# Designing a minibinder against a Chloroflexota glycosyltransferase

The target is a putative glycosyltransferase from Chloroflexota, possibly a single domain of it.

Target sequence: MKLFKGKLALQQRVLPSYRVPFFDLLASHCENGMTLFAGQARSEEMIVSGSTQLAEHVEARNIHLLNGKFYLCYQTGFINWLEKSNPDALIVEANPRYLSTPFAAKWMHKRAKKVIGWGLGIPFSLKGRGVKGEGQKKFR

Starting binder: MKKLKKVRLTIRFTEHPGLVVVYDVLQVSDNTFIVGEGDDRQVDKLETFANEENPPYYFTVEEIED

Predicted structure:
């Protein structure tokens, strides 16, 4: 029995080993599979990276700015990943620190596909938030 | 040689030209900056991508007074 009809895409900044069983369980319930976009943590975070068996992990290139607890993260290749995988739904790690996410949400919404935000362990919809093209606030 | 310049650091991203990040920071070297205030100050080093044909981001600095 499959709980999700279609192909699921999920994005996180990193892929910690303790989340692998959950992602593989989720992948097992997707009729057309699941792809996962995640990159490497900063070395000081001491996160043990994992490897999925059922979810198809595609390595993101993570670029961290500020390199402290107030870091920003930009993932390159996010749109290319969506173009190649062409998913039916996208789950994103909803965090204002992540600079690439609004563009991915816009890509999905232009195709009338759903985007679900996952932050602080609470899923929520990004419907109506759109992609911001410029105007980032100064950080001091 | 201890005087650090206050600069406006502007970071732009090749894949999304409208995305701009701006910081007012202290410049330590051509690609190294002190970011934040008080106990949260930290050194941040940006990549120059000297050997990368299509860098994911690039930056400019403008010296500012005060």
């Amino acid at each position: 029995m499959k709980l999700f009809k279609g192909k699921l895409a999920l994005q996180q900044r990193v892929l910690p080993s303790y989340r692998v069983p959950f992602f593989d369980l989720l992948a097992s319930h997707c009729e057309n599979g699941m792809t996962l976009f995640a990159g490497q943590a900063r070395s000081e975070e001491m996160i043990v990276s994992g490897s999925t068996q059922l979810a198809e992990h595609v390595e993101a290139r993570n670029i961290h700015l500020l390199n402290g607890k107030f870091y920003l993260c930009y993932q390159t290749g996010f749109i290319n990943w969506l173009e190649k995988s062409n998913p039916d739904a996208l789950i994103v790690e909803a965090n204002p620190r992540y600079l690439s996410t609004p563009f991915a949400a816009k890509w999905m919404h232009k195709r009338a596909k759903k985007v679900i935000g996952w932050g602080l362990g609470i899923p929520f919809s990004l419907k109506g938030r759109g992609v911001k093209g410029e105007g980032q606030k100064k950080f001091r | 040689m201890k005087k650090l310049k206050k600069v406006r650091l502007t970071i732009r991203f090749t894949e999304h030209p409208g995305l701009v990040v701006v910081y007012d920071v202290l410049q330590v070297s051509d690609n190294t900056f002190i970011v934040g205030e008080g106990d949260d100050r930290q050194v941040d080093k940006l990549e120059t991508f000297a050997n990368e044909e299509n860098p994911p981001y690039y930056f400019t600095v403008e010296e500012i007074e005060d």

The structures and binding effects described here all come from computation, not experiment.

## 1. I11A, F13S, Q42I and F49E

Would you regret ordering I11A, F13S, Q42I and F49E together? Probably; predicted binding gets far worse, and the starting design remains the running best.

On the binder's first strand, I11 and F13 cover target L65, with F13 also reaching target Y74 and L99. Binder Q42 hydrogen-bonds to the backbone of target L66, while F49 only grazes target R61. The candidate cannot be placed reliably, plausibly because it gives up both hydrophobic bulk and a hydrogen-bonding side chain.

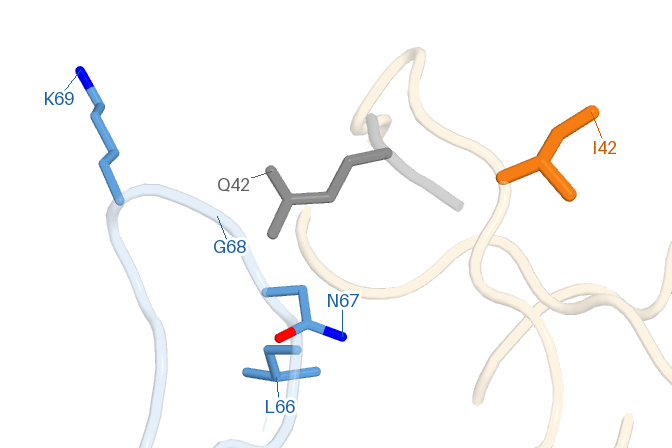
Q42I laid onto the earlier pose near target L66 to K69, with the old side chain gray, the new one orange and target residues blue. Throughout, dashed lines are the polar contacts of just the one model drawn; the discussion ignores those that don't recur across predictions.

## 2. F13T

Does F13T alone make the binder stick better? No, modelled binding is worse, and F13 stays.

The phenylalanine ring lies against target L65, Y74 and L99. With threonine, no dependable pose emerges, suggesting that a short, partly polar side chain cannot span this hydrophobic patch.

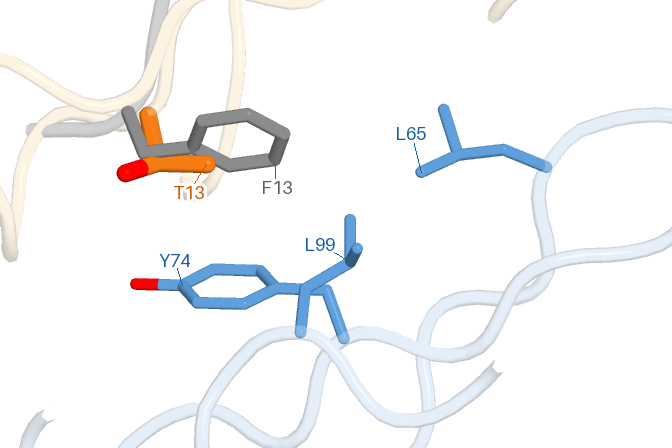
F13T beside target L65, Y74 and L99.

## 3. E53P

Does E53P gain or lose affinity against the running best? Neither; predicted affinity is about the same, and the mutation is not kept.

Neither glutamate nor proline at this loop position holds a steady contact with the target, which may explain the indifference, although the pose does shift.

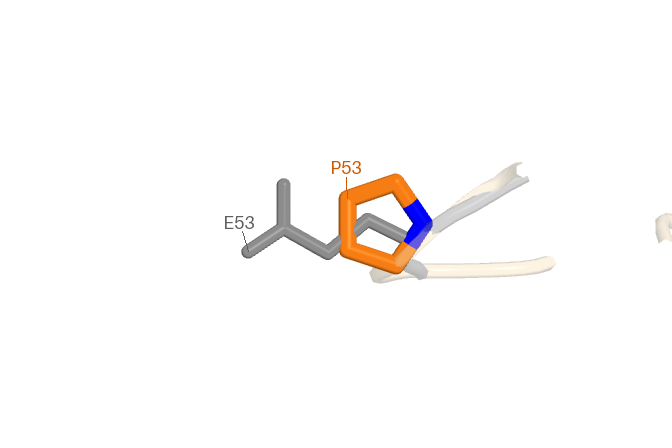
E53P, with no target residue close enough to draw.

## 4. F13L, L19F, Y23W and F49L

Is a candidate with F13L, L19F, Y23W and F49L an order you'd regret? Probably; computed binding is much worse, so it is dropped.

Binder F13 loses its ring over target L65, Y74 and L99. Two other packing residues grow: binder L19, against target Y74 and F103, and binder Y23, against target L66 and F139. Binder F49 is peripheral. No convincing complex results, hinting that shape matters as well as hydrophobicity.

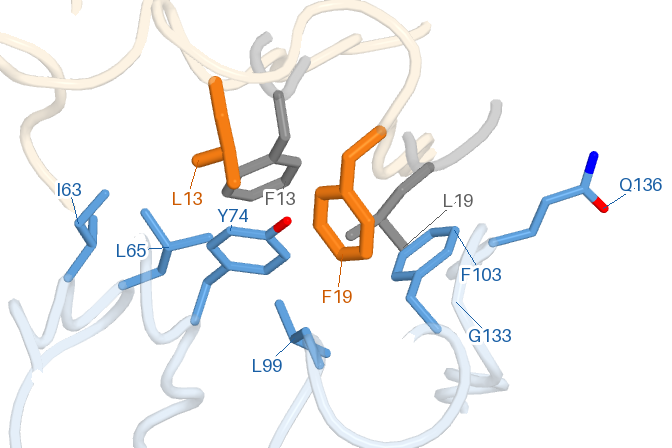
L19F and F13L near target L65, Y74, L99 and F103.

## 5. R8E, V21Q, E37Q and P56W

Do R8E, V21Q, E37Q and P56W tighten binding? No, they are predicted to weaken it greatly, and none is kept.

R8E should relieve repulsion from target K138 and R140, and E37Q alters only a glancing contact with the latter. However, V21Q makes a contact with target F139 polar, and P56W puts a bulky ring where proline fits against target R61 and I63. With the pose uncertain, either could be responsible.

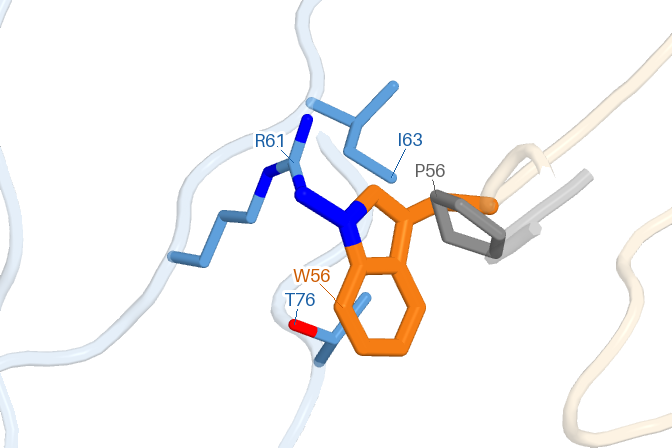
P56W beside target R61, I63 and T76.

## 6. E15L, V20I, V22L and E37L

Does affinity rise or fall with E15L, V20I, V22L and E37L? It falls steeply in the prediction, leaving the starting design in place.

Leucine cannot reproduce the hydrogen bonds from binder E15 to target Y74 and the G77 backbone. Binder V22 pairs its backbone with target F139, and leucine favors strands less than valine does. Binder V20 and E37 hardly meet the target. There is no trustworthy pose to separate these effects.

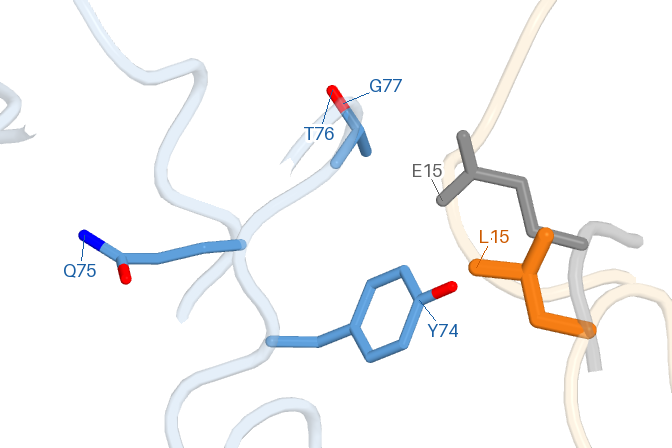
E15L laid onto the earlier pose near target Y74, T76 and G77.

## 7. V28I, Q42E, E47P and F49L

Would you regret ordering V28I, Q42E, E47P and F49L? No, predicted binding improves, and all four enter the running best.

On the fourth strand, binder E42 trades glutamine's hydrogen bond to the target L66 backbone for one to the K69 backbone, and nestles against target G68, K69 and F70. Binder P47 reaches target L65, where glutamate had no lasting contact. Binder I28 and L49 remain marginal. The new packing may explain the gain, though no mutation is isolated.

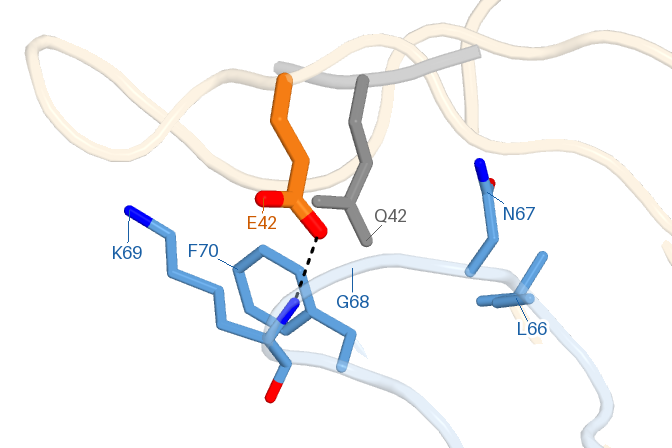
Q42E beside the target loop from L66 to F70.

## 8. E15S and V20P

Do E15S and V20P help the binder hold on? No, modelled binding is far weaker, and both are discarded.

Binder E15 now only brushes target Y74, but binder V20 shares a backbone hydrogen bond with target G135. Proline lacks an amide hydrogen and restricts the backbone, so it may disrupt this loop, although the candidate's placement is unresolved.

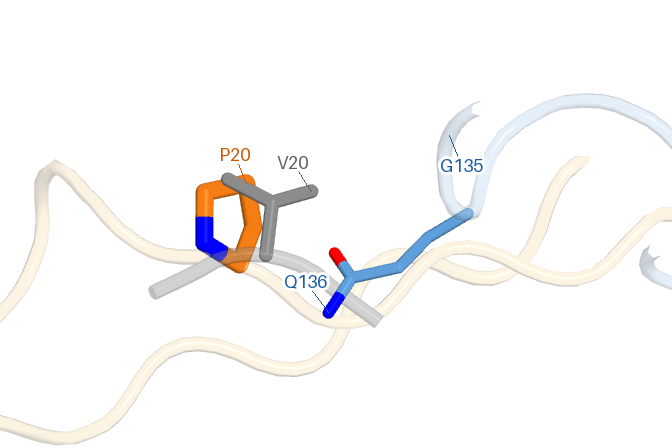
V20P near target G135 and Q136.

## 9. V20M, Y23H, E37Y and E52A

Do V20M, Y23H, E37Y and E52A add affinity or cost it? They cost a great deal of predicted affinity and are left behind.

E52A removes the salt bridge to target R61. Binder H23 keeps tyrosine's contact with target L66 but loses target F139 and the hydrogen bond to the F70 backbone. Binder M20 loses the backbone bond to target G135, while Y37 stays peripheral. These losses probably add up.

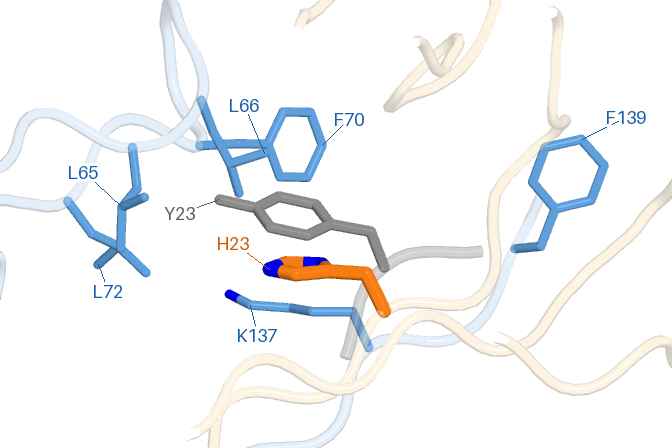
Y23H near target L66, F70, L72 and F139.

## 10. E15R and V21F

Would ordering E15R with V21F be cause for regret? Probably; expected binding is much worse, and the running best stands.

Binder E15 has little contact with target Y74 to lose, whereas V21, on the second strand, sits against target L72 and L99. Phenylalanine may be too large there, but no reliable pose confirms it.

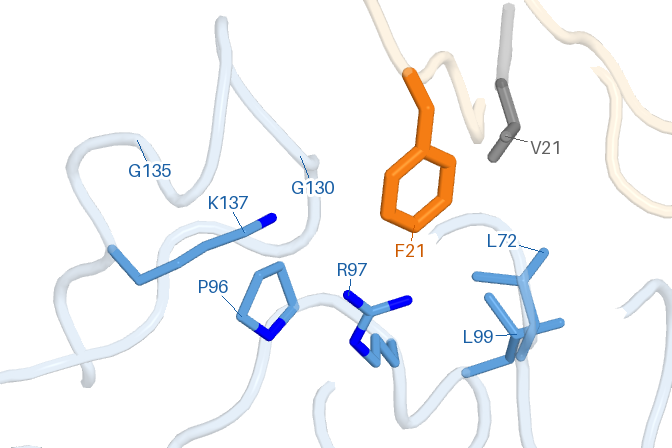
V21F near target L72, P96 and L99.

## 11. V21L

Does V21L make the binder stick better? Yes, predicted binding improves, and L21 joins the running best.

Leucine touches target L72 and L99 more lightly than valine does. Elsewhere, binder D40 gains packing against target K69, while binder Y23 loses its hydrogen bond to target F70. The mutation alone earns the gain, but the contacts do not clearly explain it.

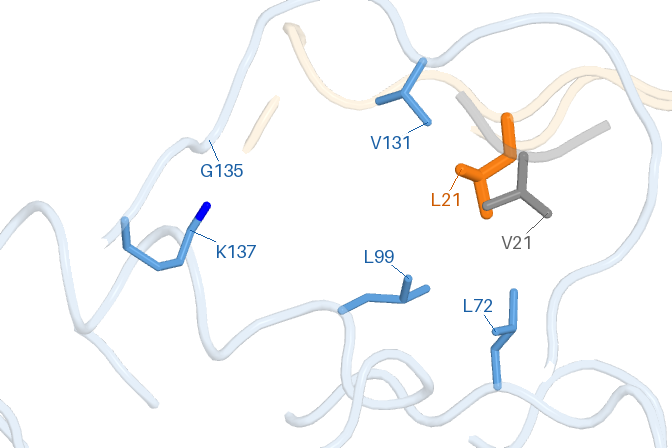
V21L near target L72 and L99.

## 12. E53P

On this running best, does E53P gain or lose affinity? Neither; computed affinity is roughly conserved, and E53 stays.

Again, neither side chain engages the target steadily. Similar results in two backgrounds suggest that this loop position contributes little.

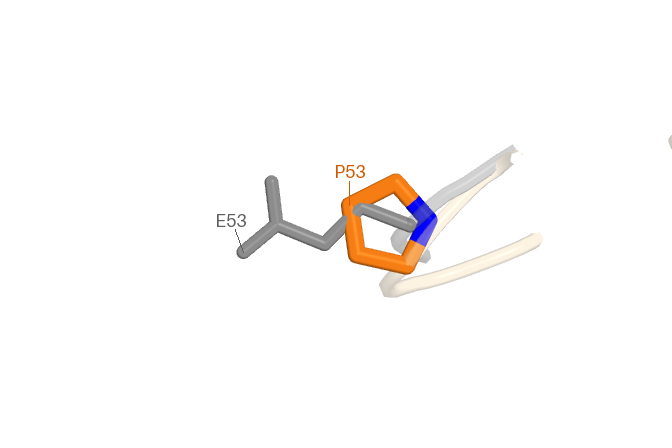
E53P, with no target residue within drawing distance.

## 13. L19V, V22H, D24W and E52H

Are L19V, V22H, D24W and E52H mutations you'd regret ordering? Probably; predicted binding drops sharply, so none carries forward.

Binder V22 and D24 no longer have stable target contacts. L19V, however, shortens the side chain resting on target F103, and E52H removes the negative charge paired with target R61. These are plausible causes, though the candidate has no well-defined pose.

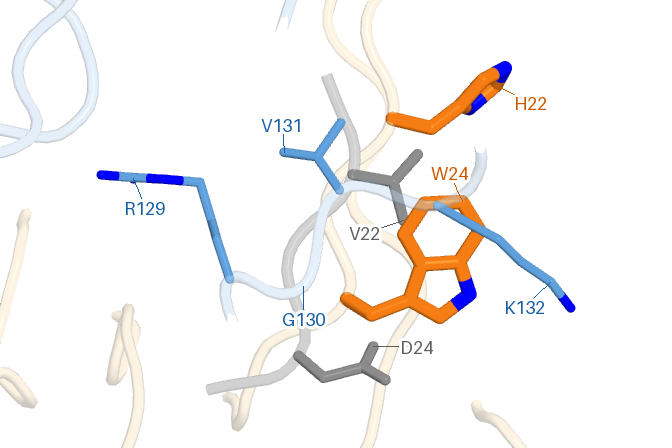
D24W and V22H near target R129 to K132.

## 14. R8E, E15Y, H16W and V20E

Do R8E, E15Y, H16W and V20E strengthen the grip? No, modelled binding is far worse, and the candidate is set aside.

Binder R8 and V20 now lack steady partners, but E15 hydrogen-bonds to target Y74, and binder H16 lies against target Y74 and F103. Two large neighboring aromatics might crowd this spot, a tentative reading since the binder cannot be positioned with confidence.

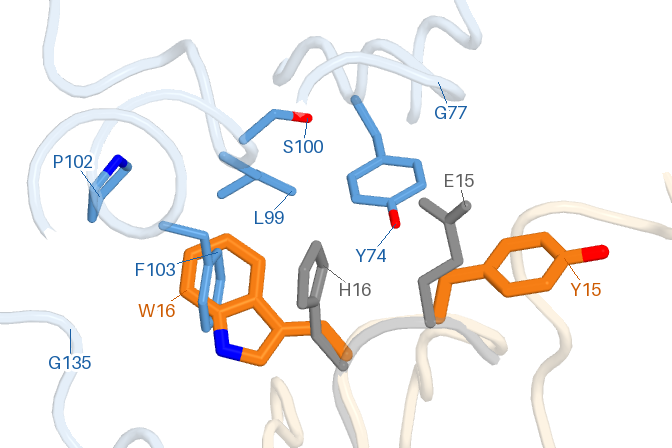
H16W and E15Y laid onto the earlier pose near target Y74 and F103.

## 15. H16D and D44N

Is affinity gained or lost with H16D and D44N? Much is lost in the prediction, and neither is kept.

Binder D16 still meets target Y74 and F103, even hydrogen-bonding to the tyrosine, but a carboxylate may suit these rings poorly. Binder N44 keeps aspartate's hydrogen bond to the target N67 backbone and loses the one to G68. Binder D40 and E42 also lose contacts with that loop, so either mutation could be responsible.

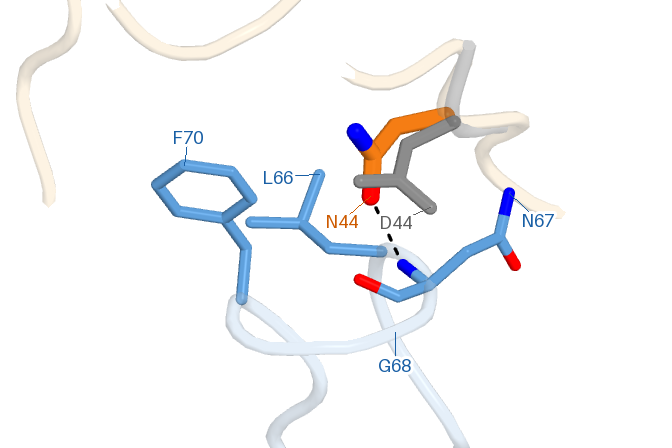
D44N beside target L66, N67, G68 and F70.

## 16. E15R and Y23R

Would you regret an order for E15R with Y23R? No, computed binding improves, and both enter the running best.

Binder Y23 only skims target L72, whereas R23 packs against target F70; arginine's long chain and flat, charged tip generally suit aromatic rings. Binder R15 gives up the hydrogen bond to target Y74, merely brushing it and N80, and some hydrogen bonds to the target loop disappear. R23 seems the likelier contributor, but neither is tested alone. The tolerance of R15 also points toward V21F as the problem in candidate 10.

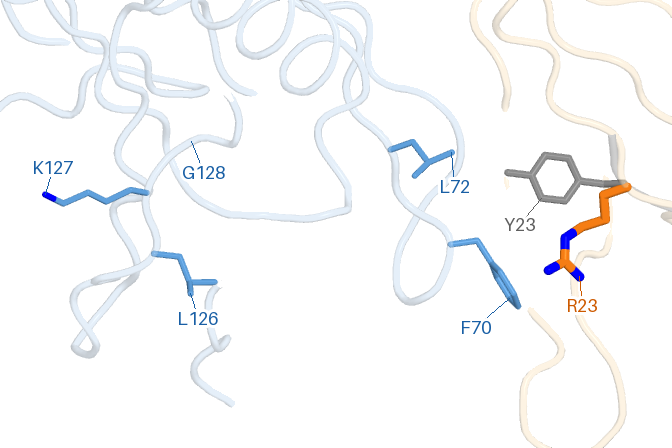
Y23R near target F70 and L72.

## 17. L46I and P56I

Do L46I and P56I make for a stickier binder? No, predicted binding is far worse, and the running best is unchanged.

Binder L46 covers target L65 and L66, while binder P56 fits against target R61, I63 and T76. Isoleucine stays hydrophobic but moves leucine's branch point and removes proline's backbone constraint. No credible pose emerges, perhaps because these loops need their particular shapes.

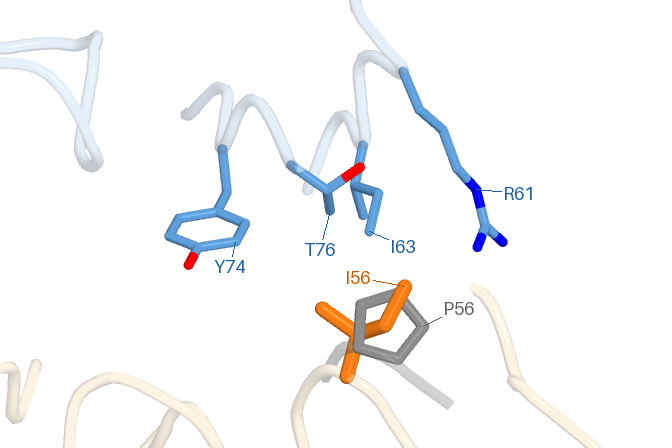
P56I near target R61, I63 and T76.

## 18. I11R and E42Q

Does the candidate with I11R and E42Q gain or lose affinity? It loses predicted affinity and is not adopted.

I11R replaces a light hydrophobic touch on target L65 with a charge near target L65, L66 and L72. Binder Q42 still meets target F70, but its hydrogen bond moves from the target's K69 backbone to that of N67. Binder K45 also loses its backbone pairing with target L66. Either mutation may be unsettling the grip on this loop.

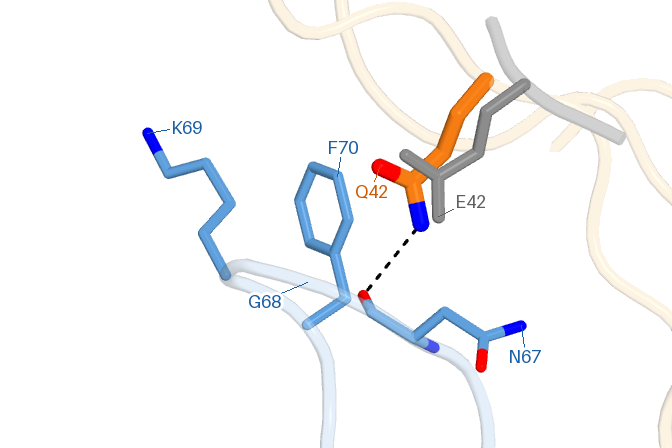
E42Q beside target N67, G68, K69 and F70.

## What this target wants from a binder

The best design is candidate 16, predicted to bind far better than the start, with a confidently modelled interface. It carries E15R, V21L, Y23R, V28I, Q42E, E47P and F49L.

Final binder: MKKLKKVRLTIRFTRHPGLVLVRDVLQISDNTFIVGEGDDREVDKLPTLANEENPPYYFTVEEIED

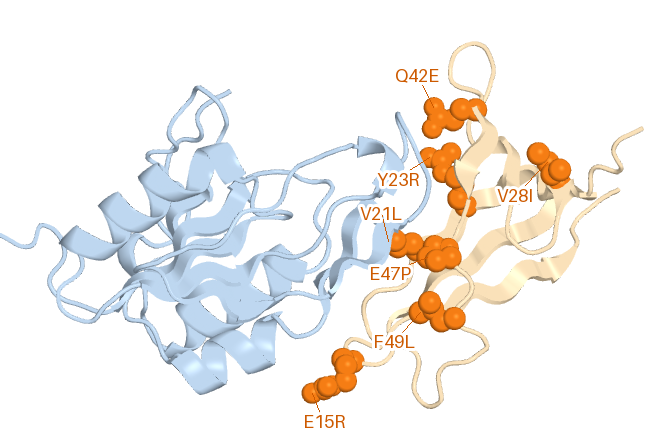
The final complex, with the target pale blue, the binder pale orange and side chains that differ from the start as orange spheres.

The predictions favor well-fitted cover over target L65, Y74, L99 and F103, supplied by binder F13, H16, L19 and L21. Single mutations support phenylalanine over threonine at 13 and leucine over valine at 21; the other preferences are inferred from combined changes.

Along the target's L65 to F70 stretch, they favor acidic binder residues: D40 for a salt bridge to target K69, and E42 and D44 for hydrogen bonds to the target backbone. Binder K45 adds backbone pairing, L46 and P47 add nonpolar packing, and R23 and V35 rest on target F70. Nearby, binder E52 pairs with target R61, while binder P56 and Y57 cover target I63.

The predictions argue against shrinking binder F13, placing large aromatics at 16, 21 or 56, replacing P56, or removing the charge at 52. Binder position 53 tolerates proline but gains nothing from it.